# Antibody Fv substitutions against a DUF6908 domain-containing protein from Halobacteria

Target sequence: MVKFRNIITSIVSQHGESIDSEFYLDIESDSDEIMDLSIERHGDELTICQYYLQRGDLMRDPEIRFRVESDGEWTPIAYRIDALNAYEYSTEGLDIDDVLETWAENLRSQGFLDS

Starting Fv, numbered sequentially along each chain: VH: EVKLEESGGGLVQPGGSMKLSCAASGFTFSDNAMDWVRQSPEKGLEWVAEIRSKAKGYAIHYAESVKGRFTVSRDDSKSSVYLQMNSLRAEDTGIYYCSGQGYLYWGQGTLVTVSA VL: QVVLTQSPGIMSASPGEKVTITCSASSSVQNVYWFQQKPGTSPKLWIYSTYFRASGVPARFRGSGSGTSYSLTISRMEAEDAATYYCQQPIYDEFTFGGGTKLEIK

All structures and effects were computed, and none was determined by experiment.

## VL Q30V + Y51L

Binding with VL Q30V + Y51L was predicted to worsen relative to the starting design, which remained the current lead. In CDR-L1, valine kept the glutamine's packing against target M35 and Y52. In CDR-L2, leucine lay against target T102 and N106 but lacked the tyrosine's hydrogen bond to Q110. Losing the ring or its hydroxyl may have mattered, although the two substitutions could not be separated.

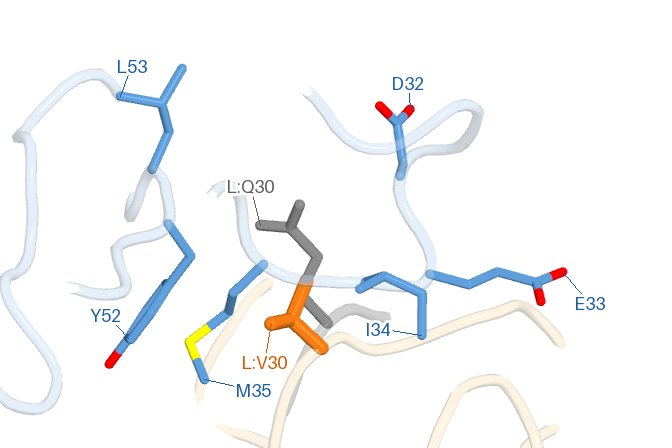
VL Q30V near target M35 and Y52, with the old side chain gray, the new one orange and target residues blue. Throughout, dashed lines are the polar contacts of just the one model drawn; the description keeps to bonds found in a majority of the models.

## VL Q30A + I91Y

VL Q30A + I91Y presumably made the binder far inferior to the current lead. Alanine gave up the glutamine's packing on target M35 and Y52, only grazing E33 and M35. In CDR-L3, tyrosine rested on target Y52 as isoleucine had. The larger ring thus added no partner, while the methyl group was probably too short to cover its patch.

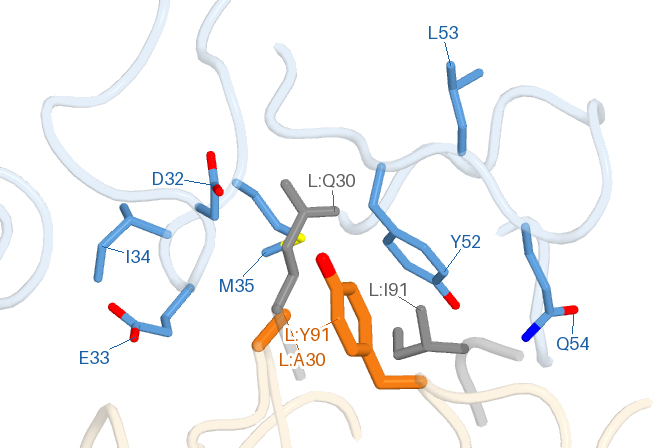
VL Q30A + I91Y beside target E33, M35 and Y52.

## VL Q30N + S49E

In the model, VL Q30N + S49E rendered the binder much less sticky toward the target. No reliable pose emerged, so the new contacts were unknown. VL S49, in CDR-L2, had hydrogen-bonded to target D61, and a glutamate there might repel that carboxylate. Shortening VL Q30 could also have contributed.

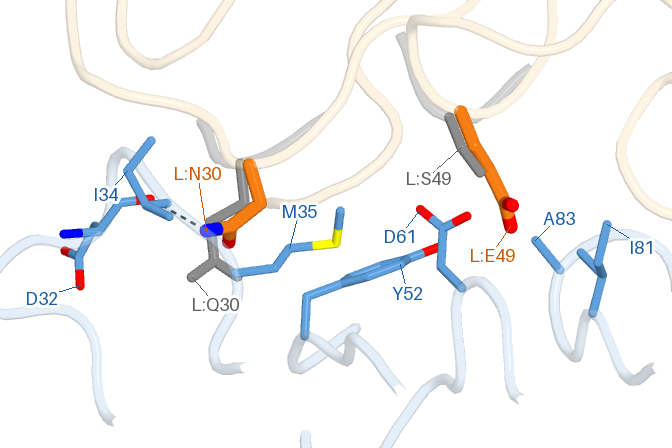
VL Q30N + S49E with target M35, Y52 and D61.

## VL Q30K + I91R

VL Q30K + I91R was modeled next and appeared to impair binding. Lysine stayed on target Y52 and exchanged M35 for D32, without forming a salt bridge. Arginine lost the isoleucine's packing on target Y52 and found no stable partner. A new hydrogen bond from the VL Y92 backbone to target R55 evidently did not compensate.

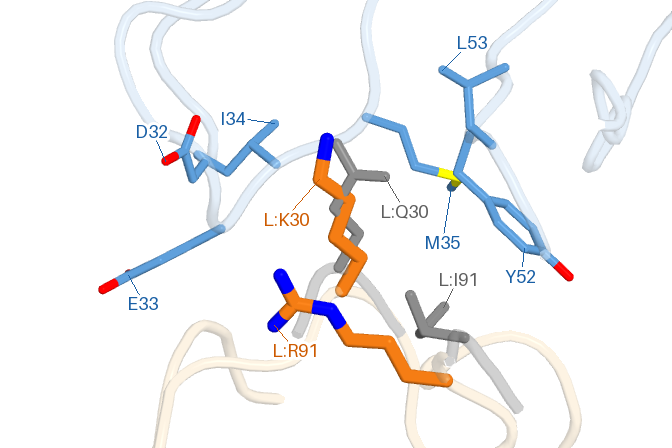
VL Q30K + I91R near target D32, M35 and Y52.

## VL N31T + P90K

Judged against the current lead, the VL N31T + P90K mutant had a firmer predicted hold, and both substitutions were carried forward. In CDR-L1, threonine traded the asparagine's hydrogen bond to target D61 for packing on Y52. Nearby VL Y33 took over bonding to target D61 and also met A83, so the gain may have come from adding packing while keeping the aspartate satisfied. In CDR-L3, lysine retained the proline's main-chain hydrogen bond to target Q54, with no evident role for its charge.

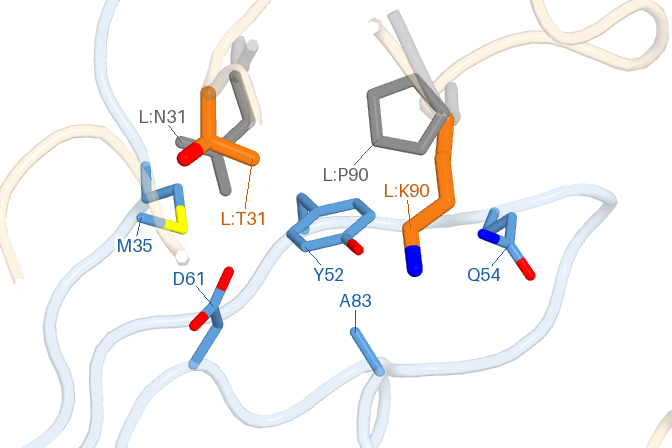
VL N31T + P90K with target Y52, Q54, D61 and A83.

## VL Y51F + D93E

Predicted binding improved with VL Y51F + D93E, and this mutant became the current lead. Phenylalanine kept a ring against target N106 while giving up the hydrogen bond to Q110, which suggested that the hydroxyl was dispensable. In CDR-L3, glutamate preserved the aspartate's backbone bond to target R55, and VL I91 gained a backbone-to-backbone bond with that same arginine. A better-seated loop was one plausible explanation.

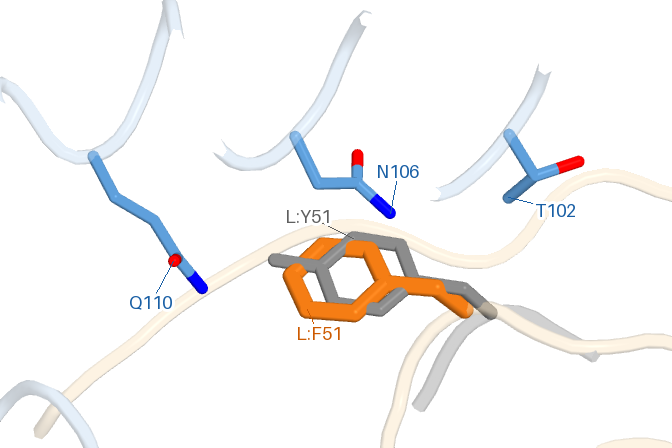
VL Y51F beside target T102, N106 and Q110.

## VL R53Y + I91R

The VL R53Y + I91R binder was expected to be far inferior to the current lead. Tyrosine removed the salt bridge from CDR-L2 to target D98 and made no lasting contact, while VL F52 slipped off target T102. The new arginine kept the backbone bond to target R55 and formed a salt bridge with D32, but abandoned Y52. That ion pair apparently could not repay the combined losses.

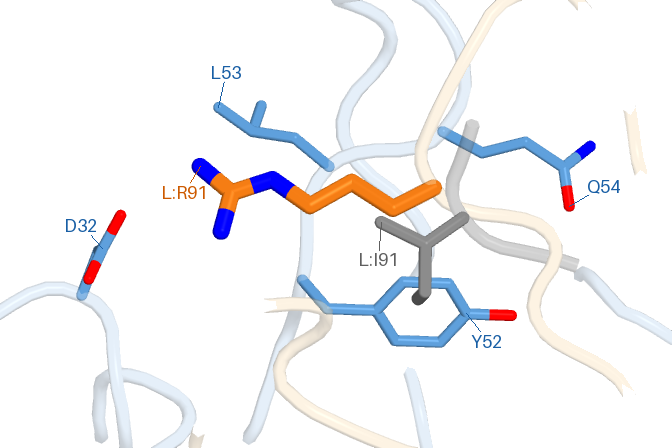
VL I91R among target D32, Y52, L53 and Q54.

## VL Q30M + Y48V

VL Q30M + Y48V left the modeled binder about as sticky as before, and neither substitution was kept. Methionine lost the glutamine's hydrogen bond to the target I34 backbone but spread across D32, E33, I34 and Y52. In the framework, valine retained the tyrosine's packing on target I81 and L84 without its hydrogen bond to Y79. Either both changes were tolerated or one offset the other.

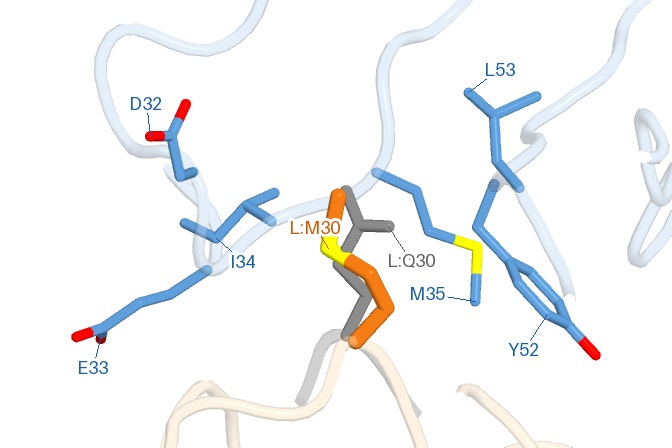
VL Q30M alongside target D32, E33, I34 and Y52.

## VH N32G + VL F52A

When VH N32G + VL F52A was modeled, it appeared to weaken binding. In CDR-H1, glycine could not make the asparagine's hydrogen bond to target N85, and neighboring VH contacts with target L84 and N85 disappeared too. VL F52 had nestled among target P62, V99, T102 and W103, whereas alanine merely brushed Y79. Vacating that largely nonpolar site was probably costly, though the VH losses could also explain the result.

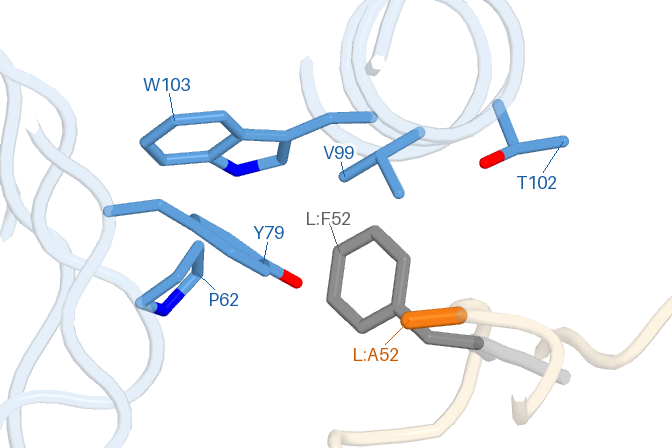
VL F52A with target P62, Y79, V99, T102 and W103.

## VH N32S + VL F51L

Against the current lead, the computed hold of VH N32S + VL F51L was much looser. Serine failed to replace the asparagine's bond to target N85, and VH Q101 and L104 again lost target L84. Leucine added target T102 to the phenylalanine's contact with N106, but the VL I91 backbone bond to target R55 vanished. Both mutants with leucine at VL 51 had fared worse, as had both that shortened VH N32, although none isolated the cause.

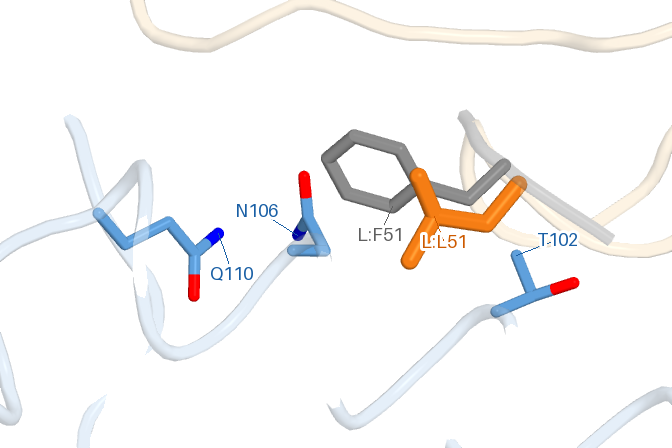
VL F51L near target T102, N106 and Q110.

## VH R52Y + G102D

Binding with VH R52Y + G102D worsened in the prediction. In CDR-H2, tyrosine replaced an unfavorable approach to target R55 with a hydrogen bond, but sacrificed the arginine's salt bridge to D57. In CDR-H3, aspartate pressed on target A83 and L84, which glycine had scarcely reached, and VH L104 lost its packing on L84. A carboxylate probably suited those nonpolar side chains poorly.

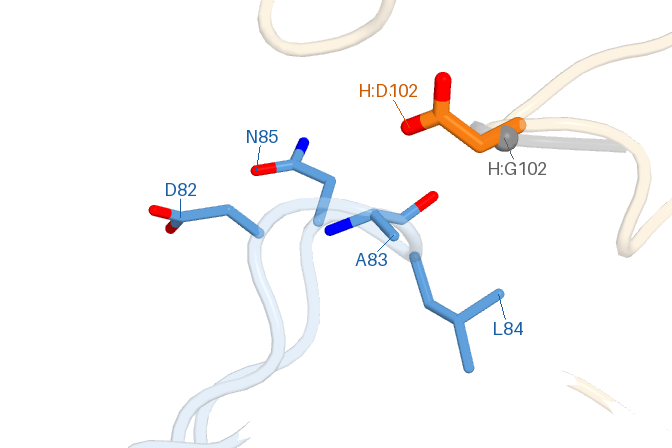
VH G102D next to target A83, L84 and N85.

## VH E50Y + Q101F + VL T31H

VH E50Y + Q101F + VL T31H presumably left the binder far inferior to the current lead. The complex could not be placed with confidence, so only the former contacts offered clues. VH E50 had formed a salt bridge with target R55, VH Q101 had hydrogen-bonded to the backbone of target L84 and N85, and VL T31 had rested on target Y52. Installing rings at all these sites may have combined crowding with lost polar pairing.

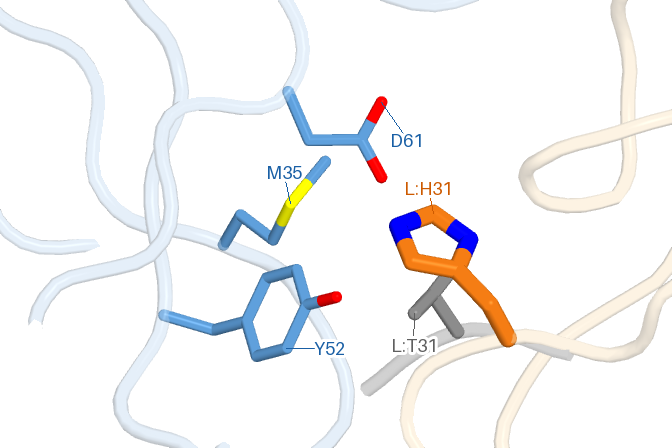
VL T31H with target M35, Y52 and D61.

## VL F51Y + F52Y + F95W

VL F51Y + F52Y + F95W made the binder neither more nor less sticky in the model, so the current lead stood. The restored VL Y51 touched target T102 as well as N106. VL Y52 kept target V99 and T102 but lost P62 and W103. In CDR-L3, tryptophan covered target Q54 and R55 as phenylalanine had. A new salt bridge between VH K56 and target D57 may have helped offset the lost packing.

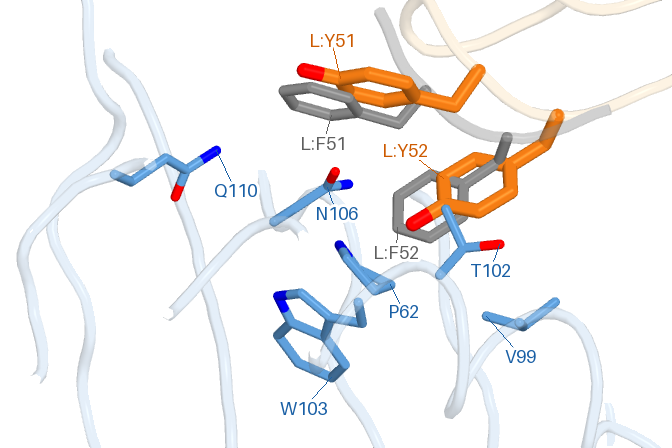
VL F52Y + F51Y near target P62, V99, T102, W103 and N106.

## VH A55S + VL S49T + A54I

The next model carried VH A55S + VL S49T + A54I and appeared to enhance binding, so it became the current lead. Threonine exchanged the serine's hydrogen bond to target D61 for packing on M35 and D61. VL F51 reached target Q110, while VL Y33 lost target D61 and VL L45 lost target L84. Neither residue at VH 55 engaged the target steadily, and VL I54 only skimmed target L84. The threonine's extra methyl offered the most direct explanation, but was not tested alone.

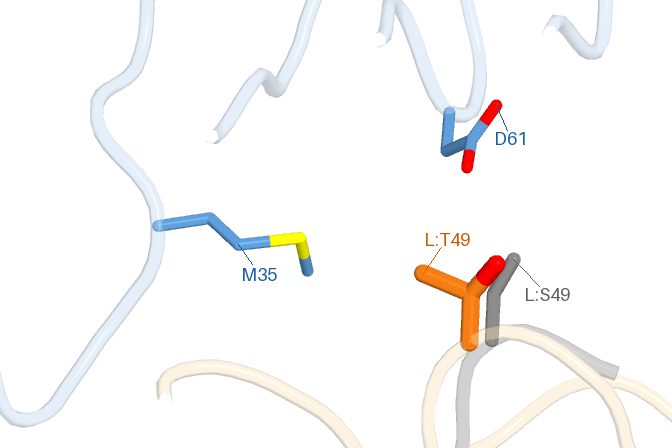
VL S49T beside target M35 and D61.

## VL I91Y + F95L

Compared with the current lead, VL I91Y + F95L had a looser predicted hold and was not kept. Tyrosine retained the backbone bond to target R55 but moved from Y52 to L53. Leucine kept target R55 yet lost the phenylalanine's contact with Q54. Hydrogen bonds from VH H61 to target R55 and from the VL K90 backbone to target Q54 also disappeared, suggesting that the original side chains helped seat this region.

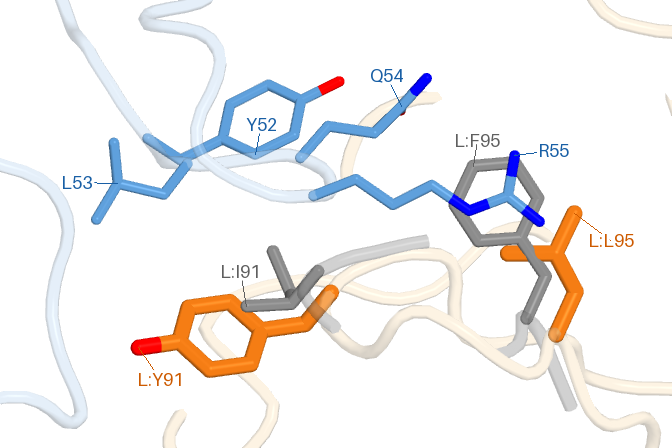
VL I91Y + F95L with target Y52, L53, Q54 and R55.

## The final design

The best design carried VH A55S and VL N31T + S49T + Y51F + A54I + P90K + D93E. It was predicted to bind far better than the start, with a confidently modeled interface.

Final sequence: VH: EVKLEESGGGLVQPGGSMKLSCAASGFTFSDNAMDWVRQSPEKGLEWVAEIRSKSKGYAIHYAESVKGRFTVSRDDSKSSVYLQMNSLRAEDTGIYYCSGQGYLYWGQGTLVTVSA VL: QVVLTQSPGIMSASPGEKVTITCSASSSVQTVYWFQQKPGTSPKLWIYTTFFRISGVPARFRGSGSGTSYSLTISRMEAEDAATYYCQQKIYEEFTFGGGTKLEIK

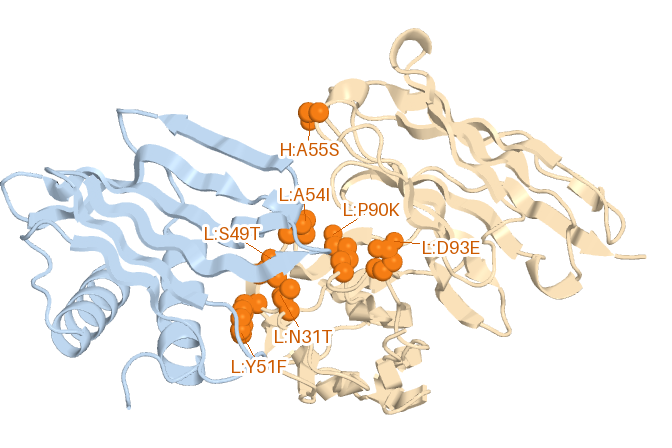
The whole final complex, with the target pale blue, the binder pale orange and side chains differing from the start as orange spheres.

## What this target wants from a binder

Because substitutions came in groups, each preference remained an inference. The predictions favored aromatic side chains at VL 51 and 52, along the target surface formed by P62, V99, T102, W103 and N106, and at VL 95, against target Q54 and R55. They favored compact, branched residues near target M35, Y52 and D61, namely VL T31, T49 and I91. VL 30 appeared to suit a long neutral side chain, and VL 48 one able to pack on target I81 and L84.

The favored designs also kept their charge pairs: VH E50 with target R55, VH R52 with target D57, VL R53 with target D98, and the untested VL R62 with target E105. VH N32 and Q101 supplied amides for hydrogen bonds at target L84 and N85, while the CDR-L3 backbone engaged target Q54 and R55.

The predictions disfavored mutants that removed those partners, shortened VL Q30, or placed leucine at VL 51 or 95, alanine at VL 52, tyrosine or arginine at VL 91, or an acidic residue at VL 49 or VH 102.